User: Which surface of the target does this minibinder cover? The target is a ureidoglycolate hydrolase from a marine metagenome, possibly just one domain of it.

Target: MSIFSAKKRKFPMNIKMMEKHPLGSQAFVPMSETKFFVFVAPKGKKPNTKKIESFIVPKQTGINYKPGIWHFPLISTKNMNFLVIDRKGIGNNLVIHNFKNEKISLKYK

Starting binder: MAAHKFRINKNTILKIEFEPLPDGRTRVTMELRKAGSNSEKDRVKKRFYLEPSDSNEEKASKLMRALKKLRKELAAR

The predicted pose of the binder on its target:
Amino acid sequence: MSIFSAKKRKFPMNIKMMEKHPLGSQAFVPMSETKFFVFVAPKGKKPNTKKIESFIVPKQTGINYKPGIWHFPLISTKNMNFLVIDRKGIGNNLVIHNFKNEKISLKYK
Amino acid sequence: MAAHKFRINKNTILKIEFEPLPDGRTRVTMELRKAGSNSEKDRVKKRFYLEPSDSNEEKASKLMRALKKLRKELAAR
């Protein structure tokens, strides 16, 4: 179990990467009473930026990423901390895709 | 054993301890208290267990449910 500290962000925001955890699920328990934002893309060798989906998660609600789902690290309009529950085990469970010469802007509906 | 402390809002501090047990369970001790107080009436505590068979989602749900109950209990004091 570890801590993730999300930094305050304003929307829209440009991103240069997405990540996935192929070997196990990853759950996040928010440690603040603030809503936060989830951005995901379907499984695949690289994230399909035309299929990025956004979700607003209400306060006091946790989330779980299934293995291999592309996502951007959790963000909020306020600084907040999360408990992270993920796989224990051997192997690289973090895959990062860096976008080259592609401008990707996150916004929510 | 791992212990974490969070200020979850202006007036409330959360402390969580995780203790692995020989049978494979993890004992969780969760405490909410009003910031700046040492009085027993300004703190509430709950103990529960994470099972080896719990998925990561189930573990997160247990933690969220316990925290919600403690928030209600502290607010009632």

Model: It covers a largely hydrophobic patch formed by the target's strand residues I3, V29, L83 and I85 and loop residues M1 and M31, bordered by polar S25, E33 and Q60. The binder meets it with two strands, a loop and a helix. All structures and binding changes here are computed predictions, not experimental observations. Each step is compared with the reference, the best design so far.

User: What does R to L at position 7 do?

Model: In the binder's loop, R7 only grazes the target's M31. The predicted effect is negative. The variant has no reliable pose, and so faint a contact doesn't explain why.

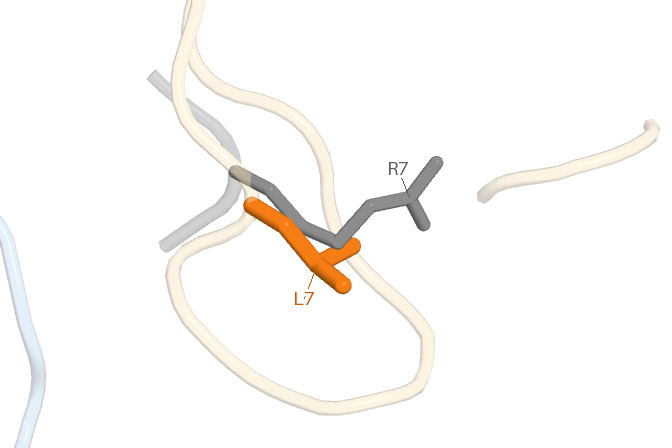
R to L at position 7, with no target residue near enough to draw; close-ups show old side chains in gray, new ones in orange and target residues in blue. Only one of the repeated predictions is pictured each time, with dashes for its possible hydrogen bonds; the discussion ignores those that don't recur across predictions.

User: And E to A at position 57?

Model: E57, on the helix, brushes the target's N64. Predicted affinity increases, making this the reference. A57 packs against N64, perhaps because a small, neutral side chain fits where a charged one is costly to bury.

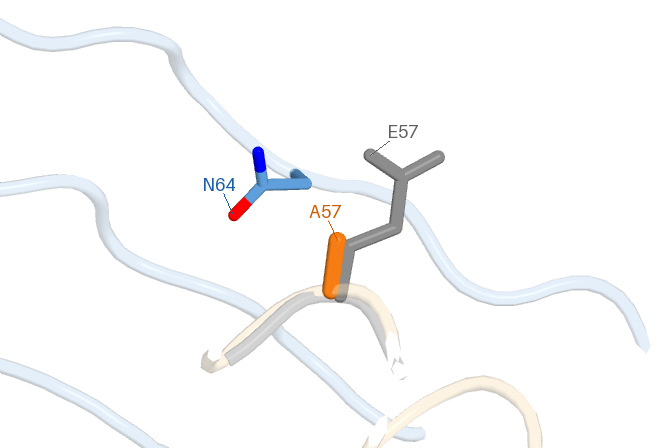
E to A at position 57, with target N64.

User: What about H to F at position 4?

Model: H4, on the first strand, rests against the target's I3. Predicted binding is weaker. F4 lies on target V29 and G62 instead, while binder F6, N56 and L63 lose contacts with N81, S25 and V29, respectively. The binder seems to shift to accommodate the ring.

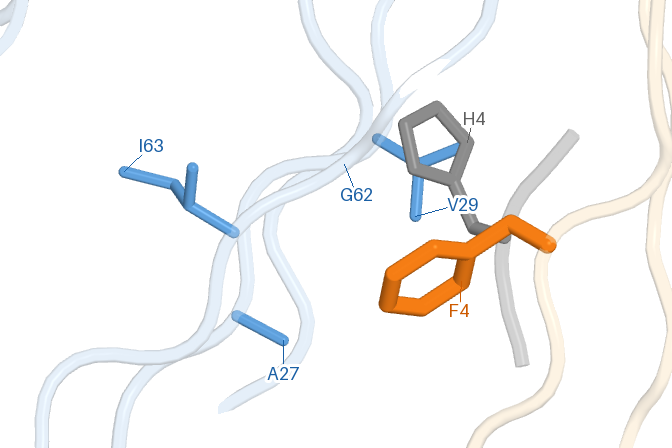
H to F at position 4, with the old binder laid onto the new pose and target A27, V29, G62 and I63.

User: Suppose F to M at position 6 comes with N to F at position 9?

Model: F6 nestles among the target's I3, M31, N81 and L83, and N9 hydrogen-bonds to its E33. The pair brings a large predicted loss, with no dependable pose. Removing either the ring or the polar group could be responsible.

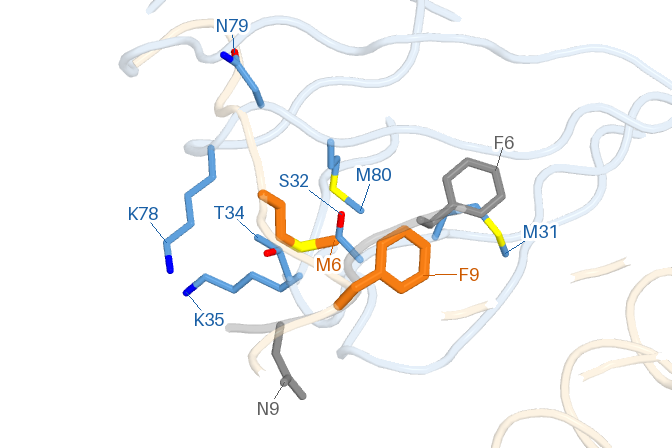
F to M at position 6 and N to F at position 9, laid onto the earlier pose, with target residues including M31, S32 and N79.

User: How does R to H at position 71 fare?

Model: R71, on the helix, touches the target's Q60 and forms a salt bridge with its E33. Predicted affinity decreases. H71 touches and hydrogen-bonds to E33, but the salt bridge goes, as do the hydrogen bonds from binder N9 to E33 and N56 to S25. Histidine probably lacks the reach and charge to substitute here.

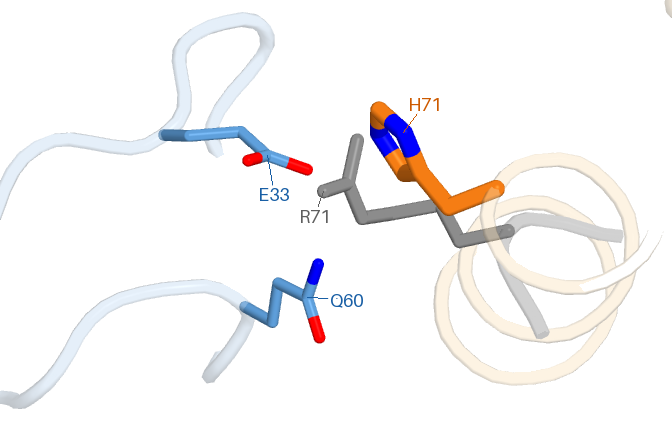
R to H at position 71, with target E33 and Q60.

User: What happens with A to Y at position 60?

Model: The binder's A60 lightly touches the target's A27, V29 and I85. The predicted effect is strongly negative. No convincing pose emerges, suggesting that the helix sits too close to the target here to admit a ring.

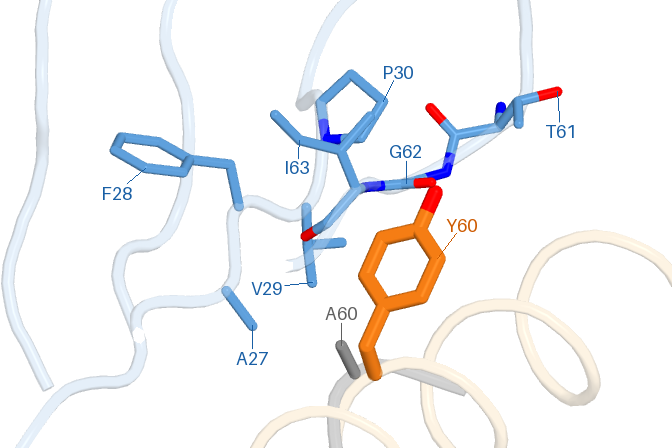
A to Y at position 60, laid onto the earlier pose, with target residues including A27, V29 and G62.

User: Take I to P at position 8 together with K to R at position 68.

Model: I8 leans on the target's M31 and shares a backbone hydrogen bond with its E33, while K68 hardly reaches its Q60. There is a predicted gain, and both mutations enter the reference. P8 keeps the backbone bond and R68 bonds to Q60's backbone, though positions 8 and 14 stop packing on M31 and N56 loses a hydrogen bond to S25. A stiffer loop or the new bond might help, but this step cannot separate them.

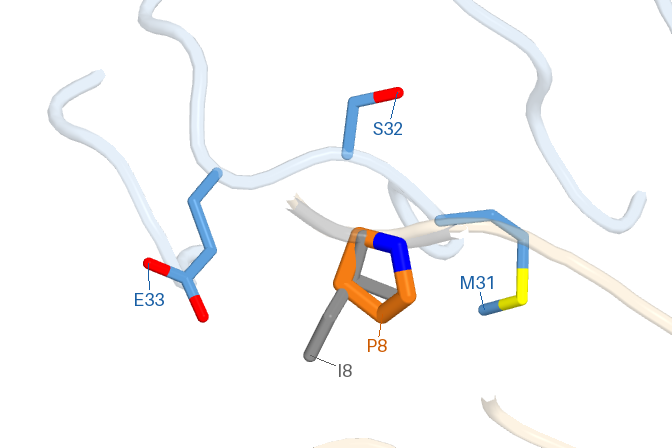
I to P at position 8, with target M31, S32 and E33.

User: And K to Y at position 59?

Model: K59 lies against the target's I85. Predicted binding weakens. Y59 touches the same residue, so the contacts leave the difference unexplained.

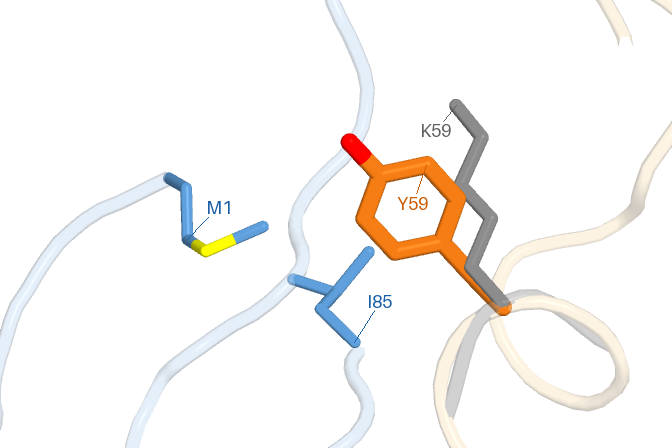
K to Y at position 59, with target M1 and I85.

User: What of L to F at position 63?

Model: L63 packs from the helix onto the target's V29. The result is a predicted loss. Yet F63 reaches target M1, L83 and I85 as well, and binder M64 gains contact with G62. The ring may crowd the interface despite touching more of it.

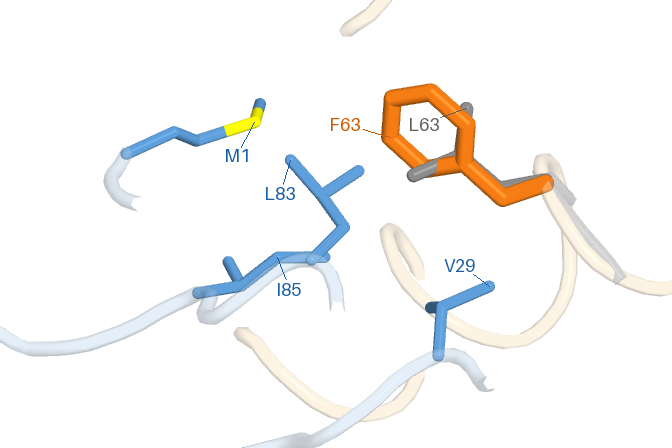
L to F at position 63, with target M1, V29, L83 and I85.

User: How about L to Y at position 67?

Model: L67 skims the target's V29, P30 and M31. Predicted binding is stronger, so Y67 joins the reference. It packs against target E33 and Q60 and hydrogen-bonds to E33, while binder R71 gives up Q60. A long ring with a hydroxyl tip likely suits this polar rim.

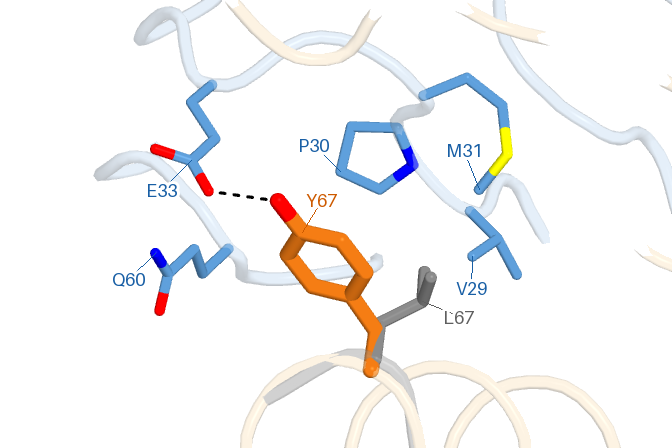
L to Y at position 67, with target V29, P30, M31, E33 and Q60.

User: What does R to S at position 68 change?

Model: R68 hydrogen-bonds to the backbone of the target's Q60. Predicted affinity falls. S68 makes no lasting contact, presumably being too short, and new packing between binder F18 and target L83 doesn't compensate.

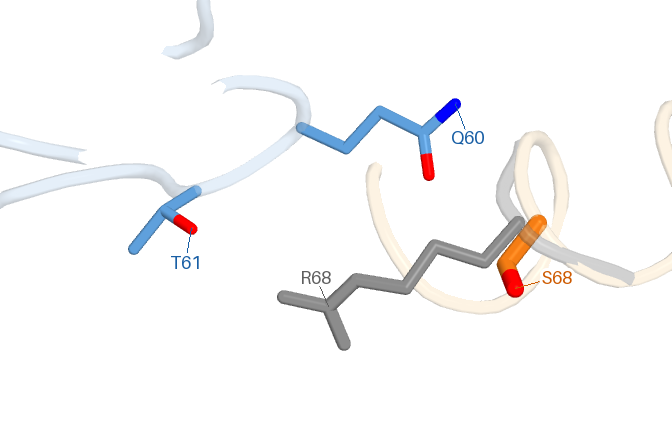
R to S at position 68, with target Q60 and T61.

User: And H to F at position 4 combined with R to K at position 68?

Model: H4 sits on the target's I3, and R68 bonds to its Q60 backbone. Predicted binding is much weaker. F4 touches I3 and L83, K68 keeps the bond and packs on Q60, and binder I16 loses target M31. These contacts hardly explain so large a drop. F4 was unfavorable alone, but K68 may contribute too.

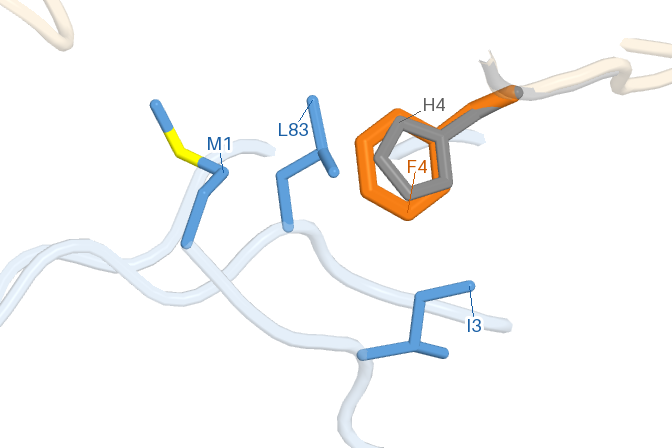
H to F at position 4, with target M1, I3 and L83.

User: What follows from N to D at position 56?

Model: N56 hydrogen-bonds to the target's S25, including its backbone, and packs on I85 and D86. Predicted affinity decreases sharply, and the pose becomes uncertain. Aspartate cannot donate hydrogen bonds as the amide does, and its charge may be repelled by D86.

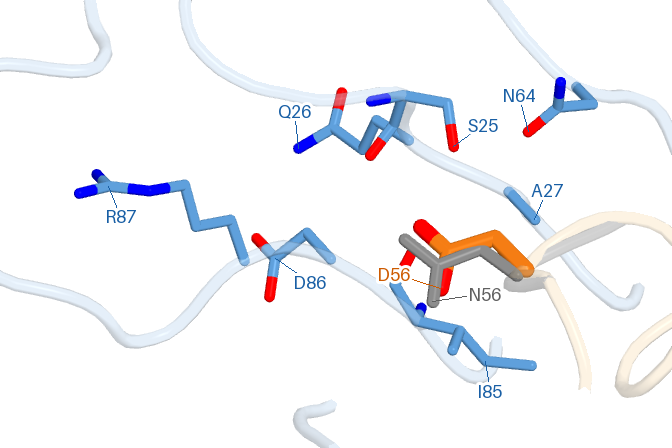
N to D at position 56, laid onto the earlier pose, with target residues including S25, I85, D86 and R87.

User: Consider R to Q at position 7 with N to Y at position 9.

Model: R7 grazes the target's M31 and S32, and N9 hydrogen-bonds to its E33. The predicted loss is large. Q7 just brushes M31, Y9 packs on E33 without the bond, and binder F6 and I16 lose target N81 and M31, respectively. The loop may sit differently, though neither mutation can be singled out.

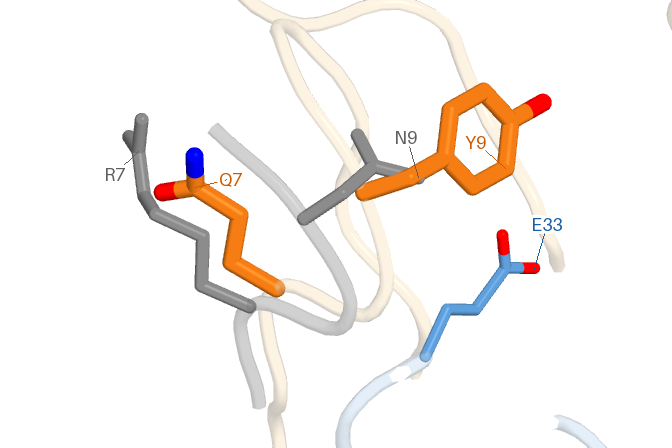
R to Q at position 7 and N to Y at position 9, with target E33.

User: What about F to L at position 6?

Model: F6 fills the space between the target's I3, M31, N81 and L83. Here the predicted effect is severely negative, and no trustworthy pose remains. Leucine is hydrophobic too, so the ring's size and flat shape probably matter, which also fits the earlier methionine variant.

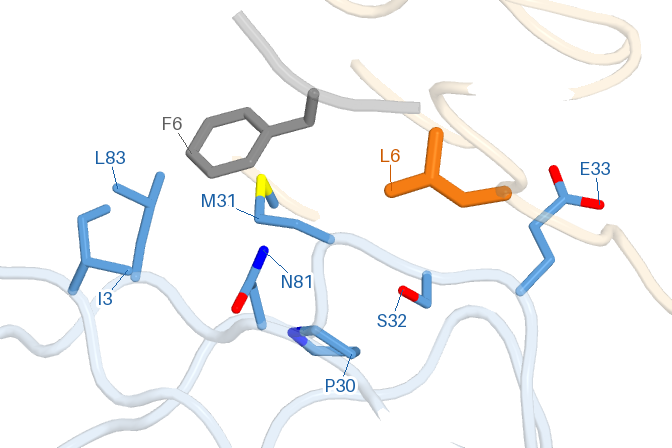
F to L at position 6, laid onto the earlier pose, with target residues including I3, M31, N81 and L83.

User: And N to D at position 9?

Model: N9 offers a hydrogen bond to the target's E33. The predicted effect is positive, and D9 is carried into the reference. It packs against E33, bringing like charges together. Binder L63 gains target M1, but I16 loses M31 and R71 loses its salt bridge to E33. The contacts don't account for this gain.

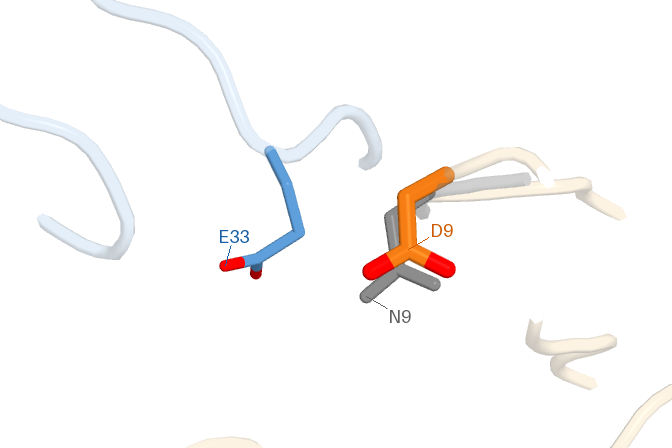
N to D at position 9, with target E33.

User: How does L to T at position 63 compare?

Model: L63 now touches the target's M1 and V29. Predicted affinity is essentially unchanged, so the reference keeps leucine. T63 retains only V29, suggesting that this position tolerates shrinking better than enlargement.

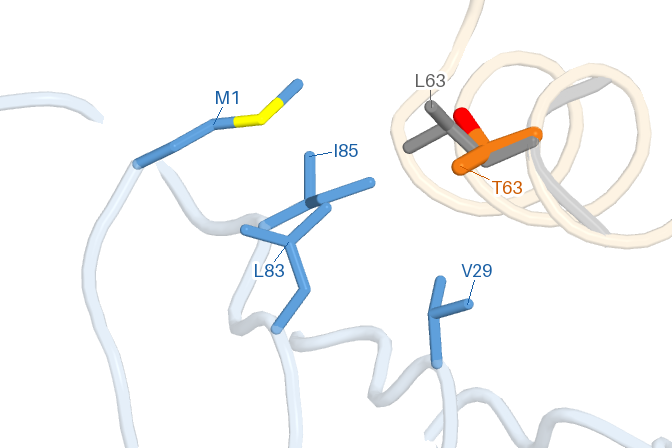
L to T at position 63, with target M1, V29, L83 and I85.

User: What does F to Y at position 18 do?

Model: F18, on the second strand, rests on the target's M1. Predicted binding is weaker. Y18 still touches M1, but binder L63 no longer does. The added hydroxyl may disturb this hydrophobic corner.

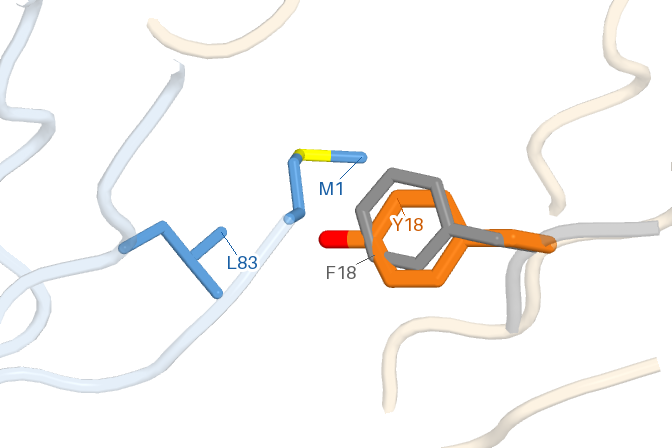
F to Y at position 18, with target M1 and L83.

User: Which design comes out best, and what does this target want from a binder?

Model: The best carries P8, D9, A57, Y67 and R68. Its predicted binding is far stronger than the starting design's, and its interface is modelled with confidence.

Final binder: MAAHKFRPDKNTILKIEFEPLPDGRTRVTMELRKAGSNSEKDRVKKRFYLEPSDSNAEKASKLMRAYRKLRKELAAR

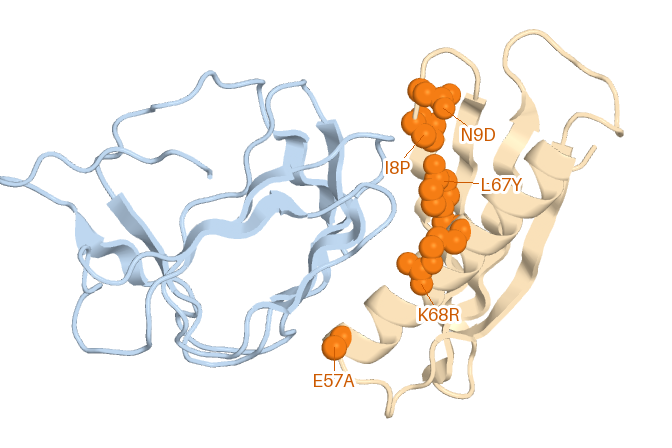
The final complex, with the target pale blue, the binder pale orange and side chains that differ from the start as orange spheres.

The predictions favor a hydrophobic center with closely matched side chains. Binder F6 appears to anchor it among target I3, M31, N81 and L83, with F18 on M1 and the unvaried L14 and M64 on M31 and V29. Small alanines suit binder positions 57 and 60, and leucine or threonine suits 63.

Around the rim, they favor hydrogen-bond donors with enough reach: binder N56 for target S25, Y67 for E33 and R68 for the backbone of Q60, with R71 also beside E33. In the binder's loop they favor R7 and, for unclear reasons, D9, while P8 is supported only together with R68.

They argue against replacing the binder's F6, adding negative charge at 56, shortening 68 or 71, and placing phenylalanine at 4 or 63 or tyrosine at 18, 59 or 60. Among the single mutations, an added large ring brings a predicted gain only at 67, where it also makes a hydrogen bond.